Designing a minibinder against a DUF2000 domain-containing protein

The target was a DUF2000 domain-containing protein from Bacteroidota. Its site combined a lysine-rich helix and the C-terminal loop that follows it with hydrophobic side chains on a neighboring strand and arginines on another helix.

Target sequence: MTYSNKIALIVRNDLLDWQKLNVASFLASAVAIEFPEVHGKPFVNASGSQYLPFVKHPVLVYQADDESQLKRAYARARERNLRIGIYTEPLFATKNEEENHIEIAKCTDDEQPLVGLVMYGDNKAVNKALDGLKFHP

Starting binder, 93 residues: SEDDENLTIEELAQKVEAAYEAVLKQAPPGALSAIEKIFAKLMKLALDGNADEEEFDKLIEQLAEAADGVPPRAYAELELNLYSLFDRVQAEN

Predicted complex (target, then binder):
């Protein structure tokens, strides 16, 4: 199945493994929370038991070598009015949602200390924002 | 870190070809002829400095449909590199 919209995640490749997992988990969740059209159906096993669904779109995970590559994709996504989620370095040390809001509110667009980015929108627009990035291994 | 903006058109075309070979390796046998025909048209347009972007977009949609049985990661790599090549050639012309 092909979709007109694409989910693309970008994670800094210089993070620790747990940080990368945390970033990807929260950013993929952000897309699922905001866009009901990406929801899959609950799974049913041979016993009739159900499991939580997936998002039905592929979740494509790219890497950024440094802050410059990540900020380039961020700027391009904003220019194209794509829907975006961000993860910033201070969020690794926050204790709750309120503290997350405080940290993000401290910075303007250009000042965000990005470690991760998710974008959702038209396939072509997402591709243009991703230009030059590689899949995360 | 290496940035695709520093690559030559020849190097970008090589990346497209590599992604294309990965798609062919993973495509259902019944899809190969369609993928090959559409890819040839896309490469011709991507290397044409005066190509119509709407025509390129339509061919990309046809490629995506023909490649439905290809794993999403392999297909996404091909699509991304095709747009990178197209955009670079148009920008330099």
């Amino acid at each position: 199945m092909t979709y007109s919209n694409k989910i693309a995640l970008i994670v800094r490749n210089d993070l620790l493994d747990w940080q990368k997992l945390n970033v990807a988990s929260f950013l993929a969740s952000a897309v699922a929370i905001e866009f009901p059209e990406v929801h899959g159906k609950p799974f049913v096993n041979a016993s009739g038991s159900q499991y939580l669904p997936f998002v039905k779109h592929p979740v494509l995970v790219y890497q950024a070598d440094d802050e410059s590559q990540l900020k380039r994709a961020y700027a391009r996504a904003r220019e194209r009015n794509l829907r975006i989620g961000i993860y910033t370095e201070p969020l690794f040390a926050t204790k709750n949602e309120e503290e997350n809001h405080i940290e993000i509110a401290k910075c303007t667009d250009d000042e965000q200390p990005l470690v991760g980015l998710v974008m959702y929108g038209d396939n072509k627009a997402v591709n243009k924002a991703l230009d030059g990035l590689k899949f995360h291994p | 870190s290496e940035d695709d903006e520093n690559l030559t058109i020849e190097e970008l075309a090589q990346k497209v070809e590599a992604a294309y070979e990965a798609v062919l390796k993973q495509a259902p046998p019944g899809a190969l002829s369609a993928i090959e025909k559409i890819f040839a048209k896309l490469m011709k347009l991507a290397l044409d400095g005066n190509a119509d972007e709407e025509e390129f977009d339509k061919l990309i949609e046809q490629l995506a449909e023909a490649a439905d049985g290809v794993p999403p990661r392999a297909y996404a790599e091909l699509e991304l590199n095709l747009y990178s090549l197209f955009d670079r050639v148009q920008a330099e012309n």

The binder laid its fourth helix across this site, while acidic residues in its third helix and N-terminal loop met the target's lysines and arginines. All structures and binding effects described here were computed, not measured in a laboratory. In each round, a script made one change to the parent, meaning the best design up to that point.

Round 1 changed A to L at position 76, in the binder's fourth helix, where alanine rested against the target's L60. The variant's predicted grip on the target was looser than before, and the parent was kept. No reliable bound structure emerged. Leucine is hydrophobic like its neighbor, but it may have been too large for the space.

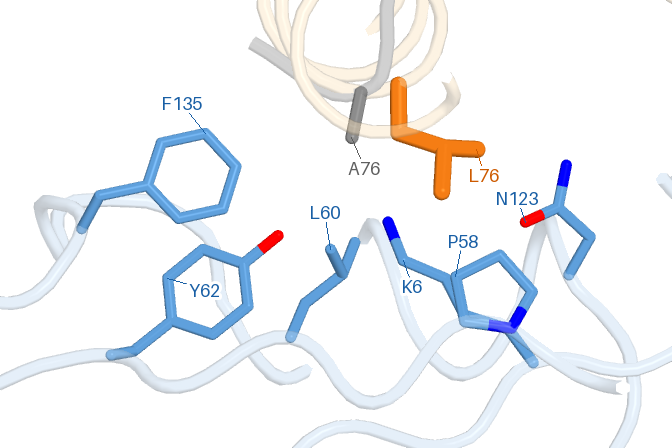
A to L at position 76, with the old side chain in gray, the new one in orange and target residues, including L60, Y62 and F135, in blue. These views use one predicted model apiece and draw its polar contacts as dashes; the text goes by what most predictions agree on, which may be fewer bonds.

Round 2 changed A to V at position 76, replacing the same alanine beside the target's L60. On this prediction, valine would make binding weaker, so alanine stayed. Again the binder could not be placed with confidence. Both larger residues may have crowded the target's strand, and valine is also less suited to a helix.

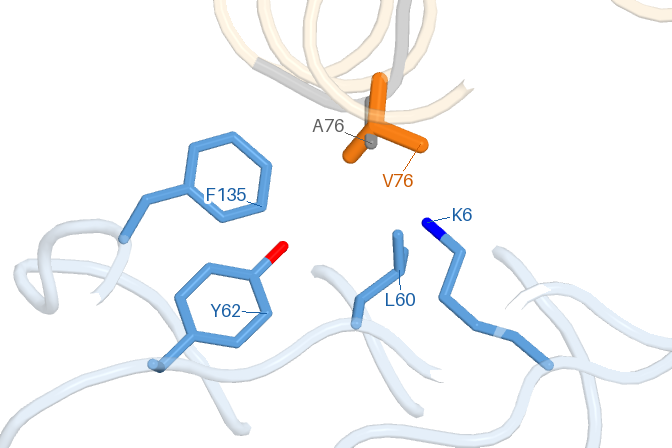
A to V at position 76, near target residues L60, Y62 and F135.

Round 3 changed E to D at position 53, in the third helix. The glutamate lay against the target's K124 and formed salt bridges with K124 and K128. The variant was expected to bind more weakly than the parent and was dropped. Its position on the target was uncertain. Aspartate keeps the charge but is one carbon shorter, so it may have reached the lysines less well.

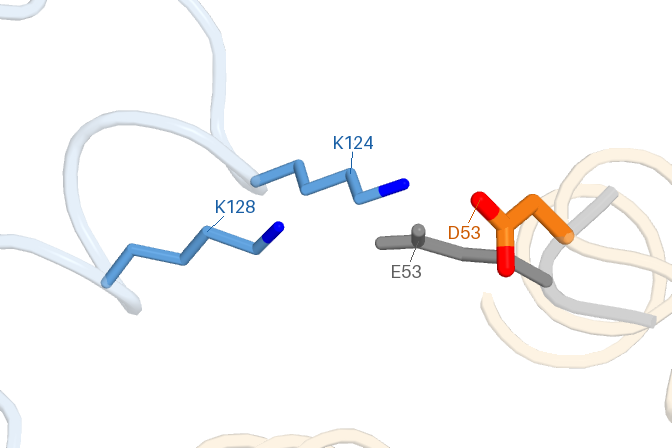
E to D at position 53, with target residues K124 and K128.

Round 4 changed R to M at position 73, in the fourth helix. The arginine leaned on the target's F135 and hydrogen-bonded to the backbone of H136. The modelled grip loosened, and the parent stood. There was no dependable structure to inspect, but methionine, although able to pack against a ring, cannot donate that hydrogen bond, which may have mattered.

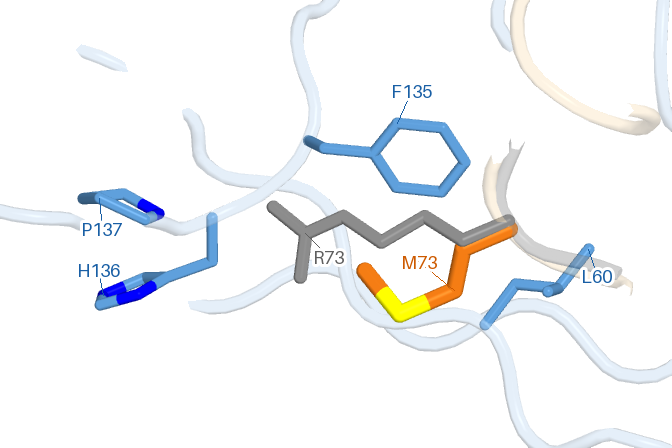
R to M at position 73, with target residues F135, H136 and P137.

Round 5 changed Y to F at position 20, a first-helix residue with no lasting contact with the target. On this prediction, the change would make binding no different, and it was not retained. Phenylalanine made no steady contact either, suggesting that the lost hydroxyl had little bearing on the interface.

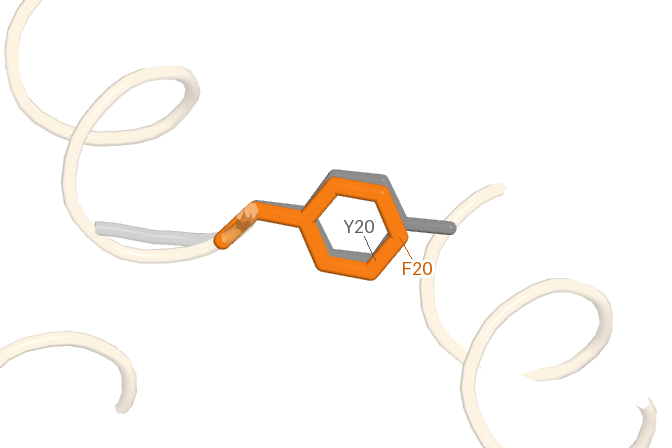
Y to F at position 20, with no target residue near enough to show.

Round 6 changed D to Y at position 4, in the N-terminal loop. The aspartate touched the target's G132 and sat near its negatively charged D131. The variant was expected to bind more strongly than the parent and took its place. Tyrosine kept the contact with G132, and the binder's E79 now also packed against the target's N127. Relief of repulsion between the aspartates was a likely reason.

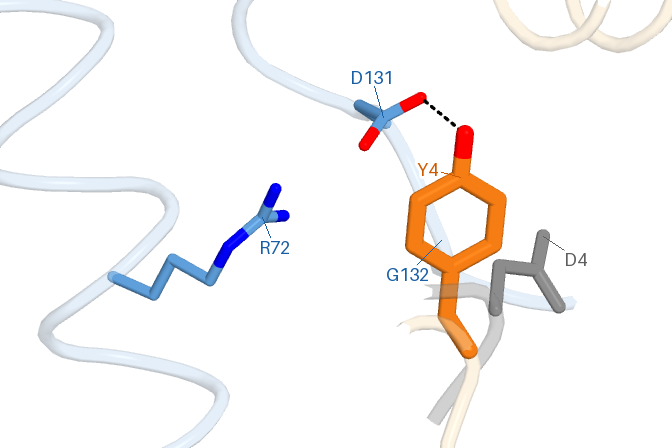
D to Y at position 4, with target residues R72, D131 and G132.

Round 7, with the binder's Y4 carried forward, changed L to F at position 80 in the fourth helix. The leucine nestled against the target's N127 and L130. The computed grip was looser than before, so leucine remained. The ring kept those partners and also reached the target's Y62, D131 and F135, while the binder's Y4 met the target's K134. However, the binder's E79 lost its salt bridge to the target's K6 and its packing against N127. The binder's D87 also stopped packing against the target's K128 and came near the like charge of D131. The bulkier residue apparently gained contacts at its neighbors' expense.

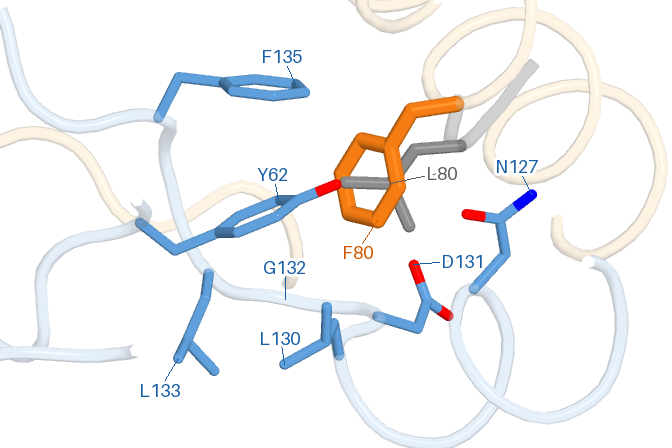
L to F at position 80, among target residues Y62, N127, L130, D131 and F135.

Round 8 changed S to K at position 84, where the fourth-helix serine hydrogen-bonded to the target's D131. On this prediction, lysine would make binding far weaker, and it was discarded. No convincing bound arrangement was found. A positive charge might seem to suit an aspartate partner, but lysine was perhaps too long for a gap that serine already spanned.

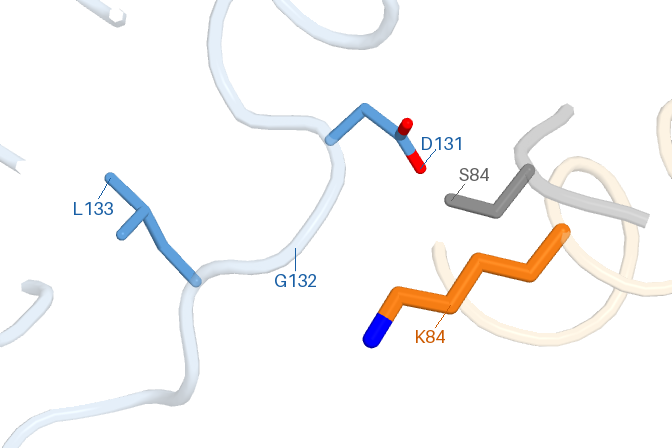
S to K at position 84, with target residues D131, G132 and L133.

Round 9 changed Y to E at position 83, also in the fourth helix. The tyrosine lay across the target's K124, N127 and K128. Weaker binding was predicted, and the parent was kept. Glutamate touched and hydrogen-bonded to N127 but made no salt bridge to either lysine. The binder also lost packing from E53 to the target's K124 and from A76 to the target's L60, along with E79's salt bridge to the target's K6. The broad ring probably helped seat the helix in a way that added charge could not.

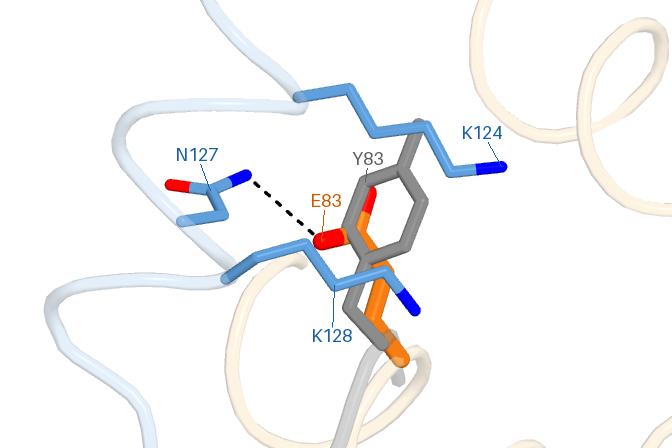
Y to E at position 83, with target residues K124, N127 and K128.

Round 10 changed L to R at position 80, the binder's contact with target residues N127 and L130. The predicted grip was much looser, and the variant was set aside. Its binding geometry was unresolved, but placing a long, charged side chain in a partly hydrophobic patch was probably costly.

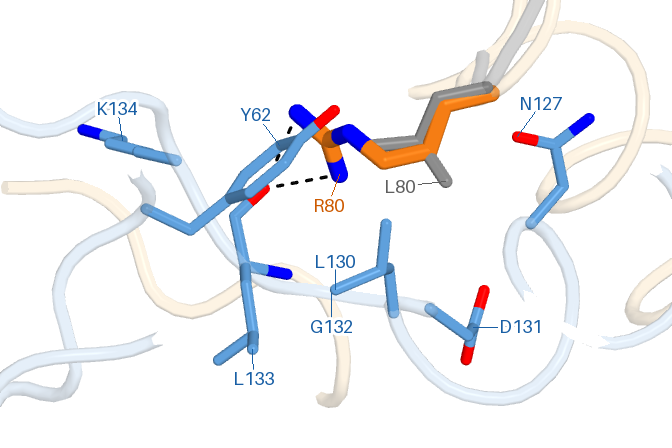
L to R at position 80, near target residues Y62, N127, L130 and D131.

Round 11 changed R to A at position 73, where arginine met the target's F135 and the backbone of H136. On this prediction, alanine would make binding far weaker, so arginine stayed. No trustworthy complex emerged. Alanine offers neither the side-chain hydrogen bond nor much packing surface, which may explain a larger penalty than methionine incurred in the earlier parent.

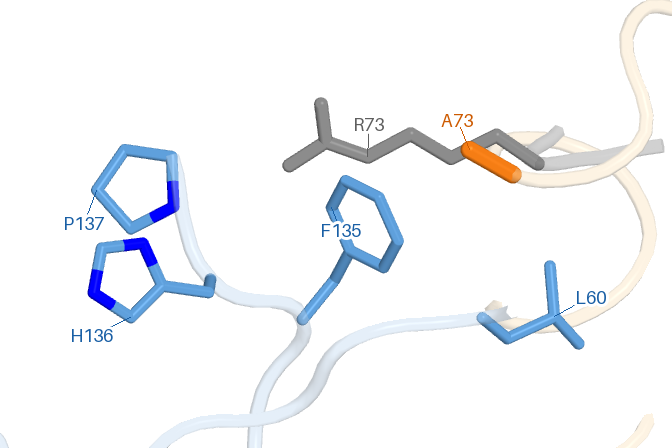
R to A at position 73, with target residues L60, F135 and H136.

Round 12 changed D to E at position 87, late in the fourth helix. The aspartate rested against the target's K128 and formed a salt bridge with it. The variant was expected to bind much more weakly than the parent and was dropped. Its contacts could not be established. Since the charge was unchanged, the extra length may have spoiled the pairing.

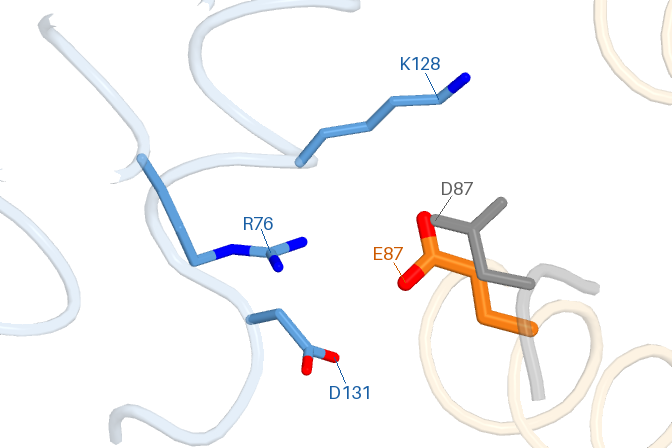
D to E at position 87, with target residues R76, K128 and D131.

Round 13 changed L to I at position 80, beside the target's N127 and L130. The modelled grip was far looser than before, and leucine was retained. The binder had no well-defined placement. Isoleucine matches leucine in size but branches closer to the backbone. Together with phenylalanine and arginine, it suggested that this position depended on shape as well as hydrophobicity.

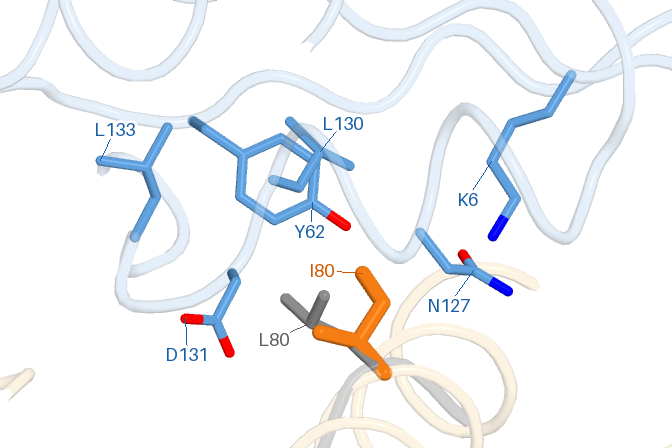
L to I at position 80, near target residues Y62, N127 and L130.

Round 14 changed D to E at position 57, in the third helix, where aspartate touched the target's K124 and formed a salt bridge with it. On this prediction, the change would make binding much weaker, and the parent stood. No reliable structure was available to explain why, although a longer side chain may have displaced the charge from a lysine shared with the binder's E53.

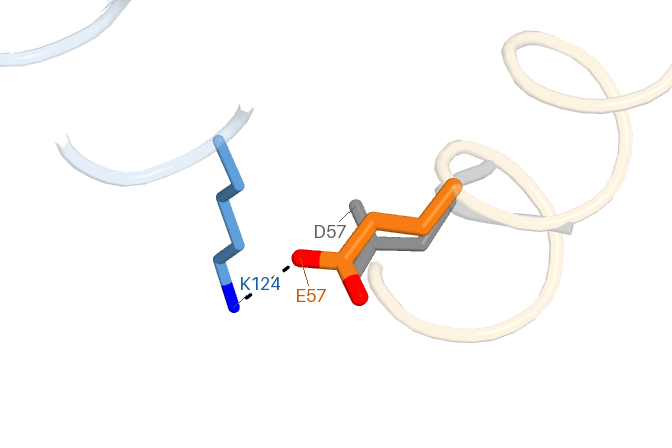
D to E at position 57, with target residue K124.

Round 15 changed E to K at position 2, an N-terminal loop residue without a stable partner on the target. The variant was expected to bind more strongly and became the parent. Lysine had no stable partner either, so direct contacts did not explain the gain. It may have eased repulsion within the binder's very acidic loop.

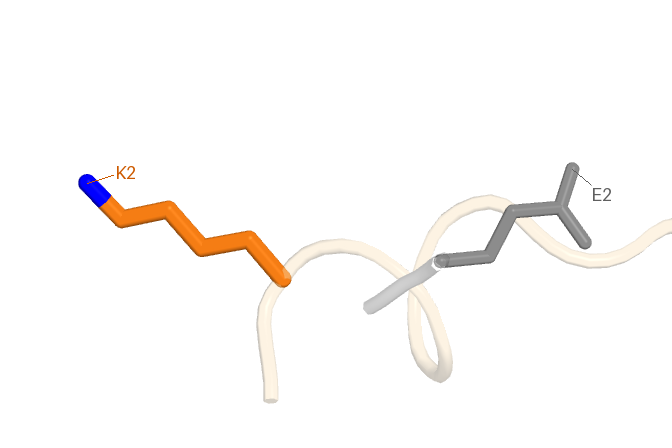
E to K at position 2, with the old binder laid onto the new pose and no target residue near enough to show.

Round 16, on the binder carrying K2 and Y4, changed E to N at position 79 in the fourth helix. The glutamate formed a salt bridge with the target's K6 and both touched and hydrogen-bonded to its N127. The computed grip was much looser, so glutamate stayed. Asparagine kept only the hydrogen bond, and the binder's Y83 lost contact with the target's K128. The loss of charge and reach probably accounted for the decline.

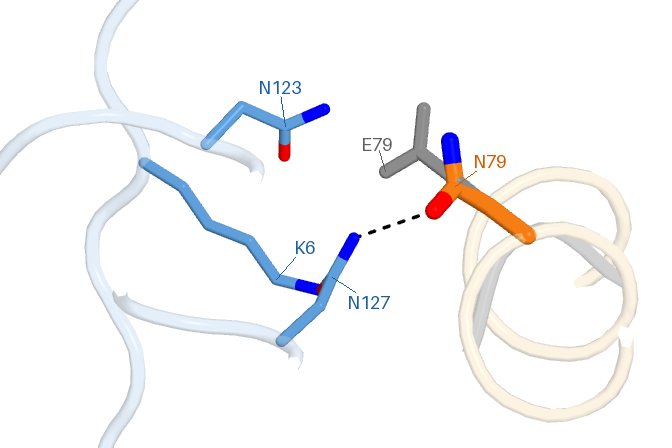
E to N at position 79, with target residues K6, N123 and N127.

Round 17 changed N to R at position 81, a fourth-helix residue that had no consistent contact with the target. On this prediction, arginine would make binding stronger, and the variant became the parent. Arginine hydrogen-bonded to the backbone of the target's L133. The binder's S1 gained a hydrogen bond to the target's K134, while its D3 gained one to the target's Q69 and a salt bridge to R72. In exchange, the binder's Y4 lost the hydrogen bond and packing it had by then made with the target's D131, and the binder's E77 left the target's F135. Arginine's reach plausibly added an anchor on the target's loop, though the other shifts may have contributed.

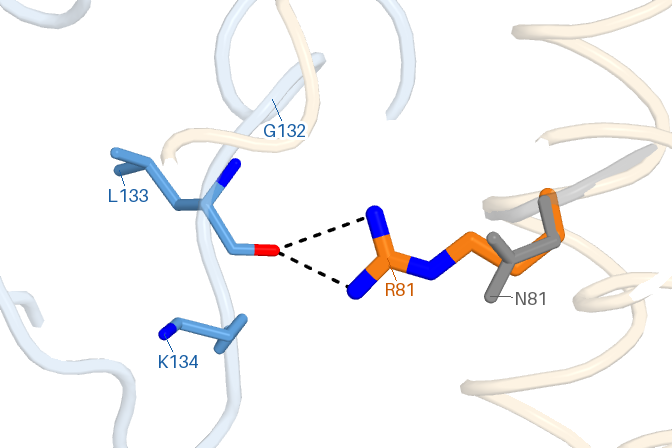
N to R at position 81, with target residues G132, L133 and K134.

Round 18 changed G to P at position 49, a binder loop residue with no persistent target contact. Binding was predicted to be on par with the parent, which was kept. Proline likewise found no partner, and the loop seemed to tolerate its stiffer backbone.

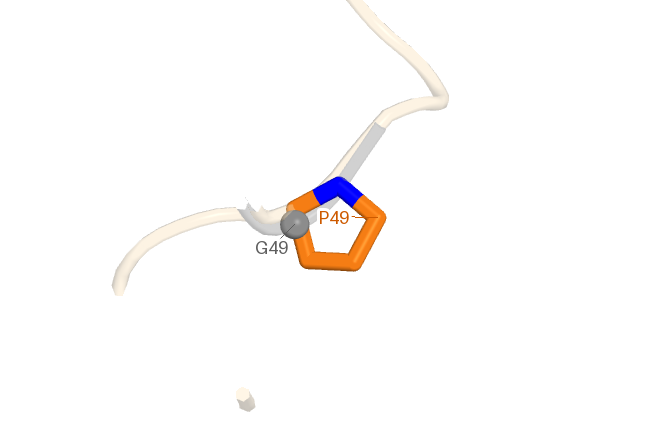
G to P at position 49, with no target residue near enough to show.

The best design came from round 17 and combined E to K at position 2, D to Y at position 4 and N to R at position 81. It was predicted to bind far better than the starting design, with a confidently modelled interface.

Final binder: SKDYENLTIEELAQKVEAAYEAVLKQAPPGALSAIEKIFAKLMKLALDGNADEEEFDKLIEQLAEAADGVPPRAYAELELRLYSLFDRVQAEN

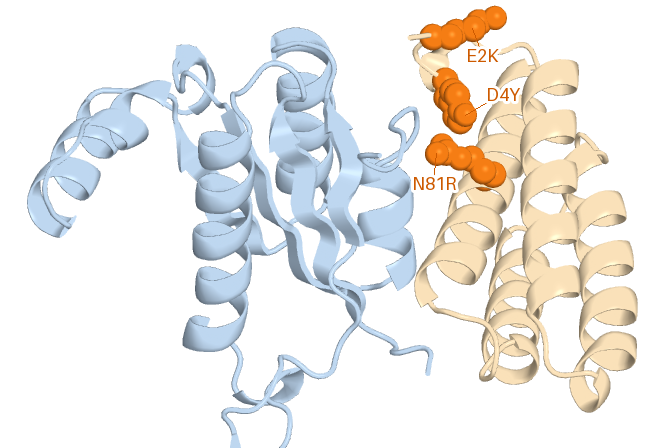
The final complex, with the target in pale blue, the binder in pale orange and the side chains changed from the start as orange spheres.

The predictions favored a binder whose fourth helix fitted the site closely. That meant a small alanine at position 76 against the target's L60, leucine at 80 against its Y62, N127 and L130, and tyrosine at 83 across its K124 and N127. Around these, they favored arginines at 73 and 81 to reach the backbone of the target's C-terminal loop, and a small hydrogen-bonding serine at 84 for its D131. Glutamate was preferred at 79, where it finally hydrogen-bonded to the target's N123 and N127, without the earlier salt bridge to K6.

The target's K124 and K128 were best matched by acids of particular lengths: glutamate at binder position 53 and aspartate at 57 and 87. In the binder's N-terminal loop, the predictions favored lysine at 2 and tyrosine at 4 over acids, while the acids at 3 and 5 remained paired with target arginines. They argued against added bulk at 76, 80 or 84, altered branching at 80, replacing the arginine at 73 or the ring at 83, and treating aspartate and glutamate as interchangeable.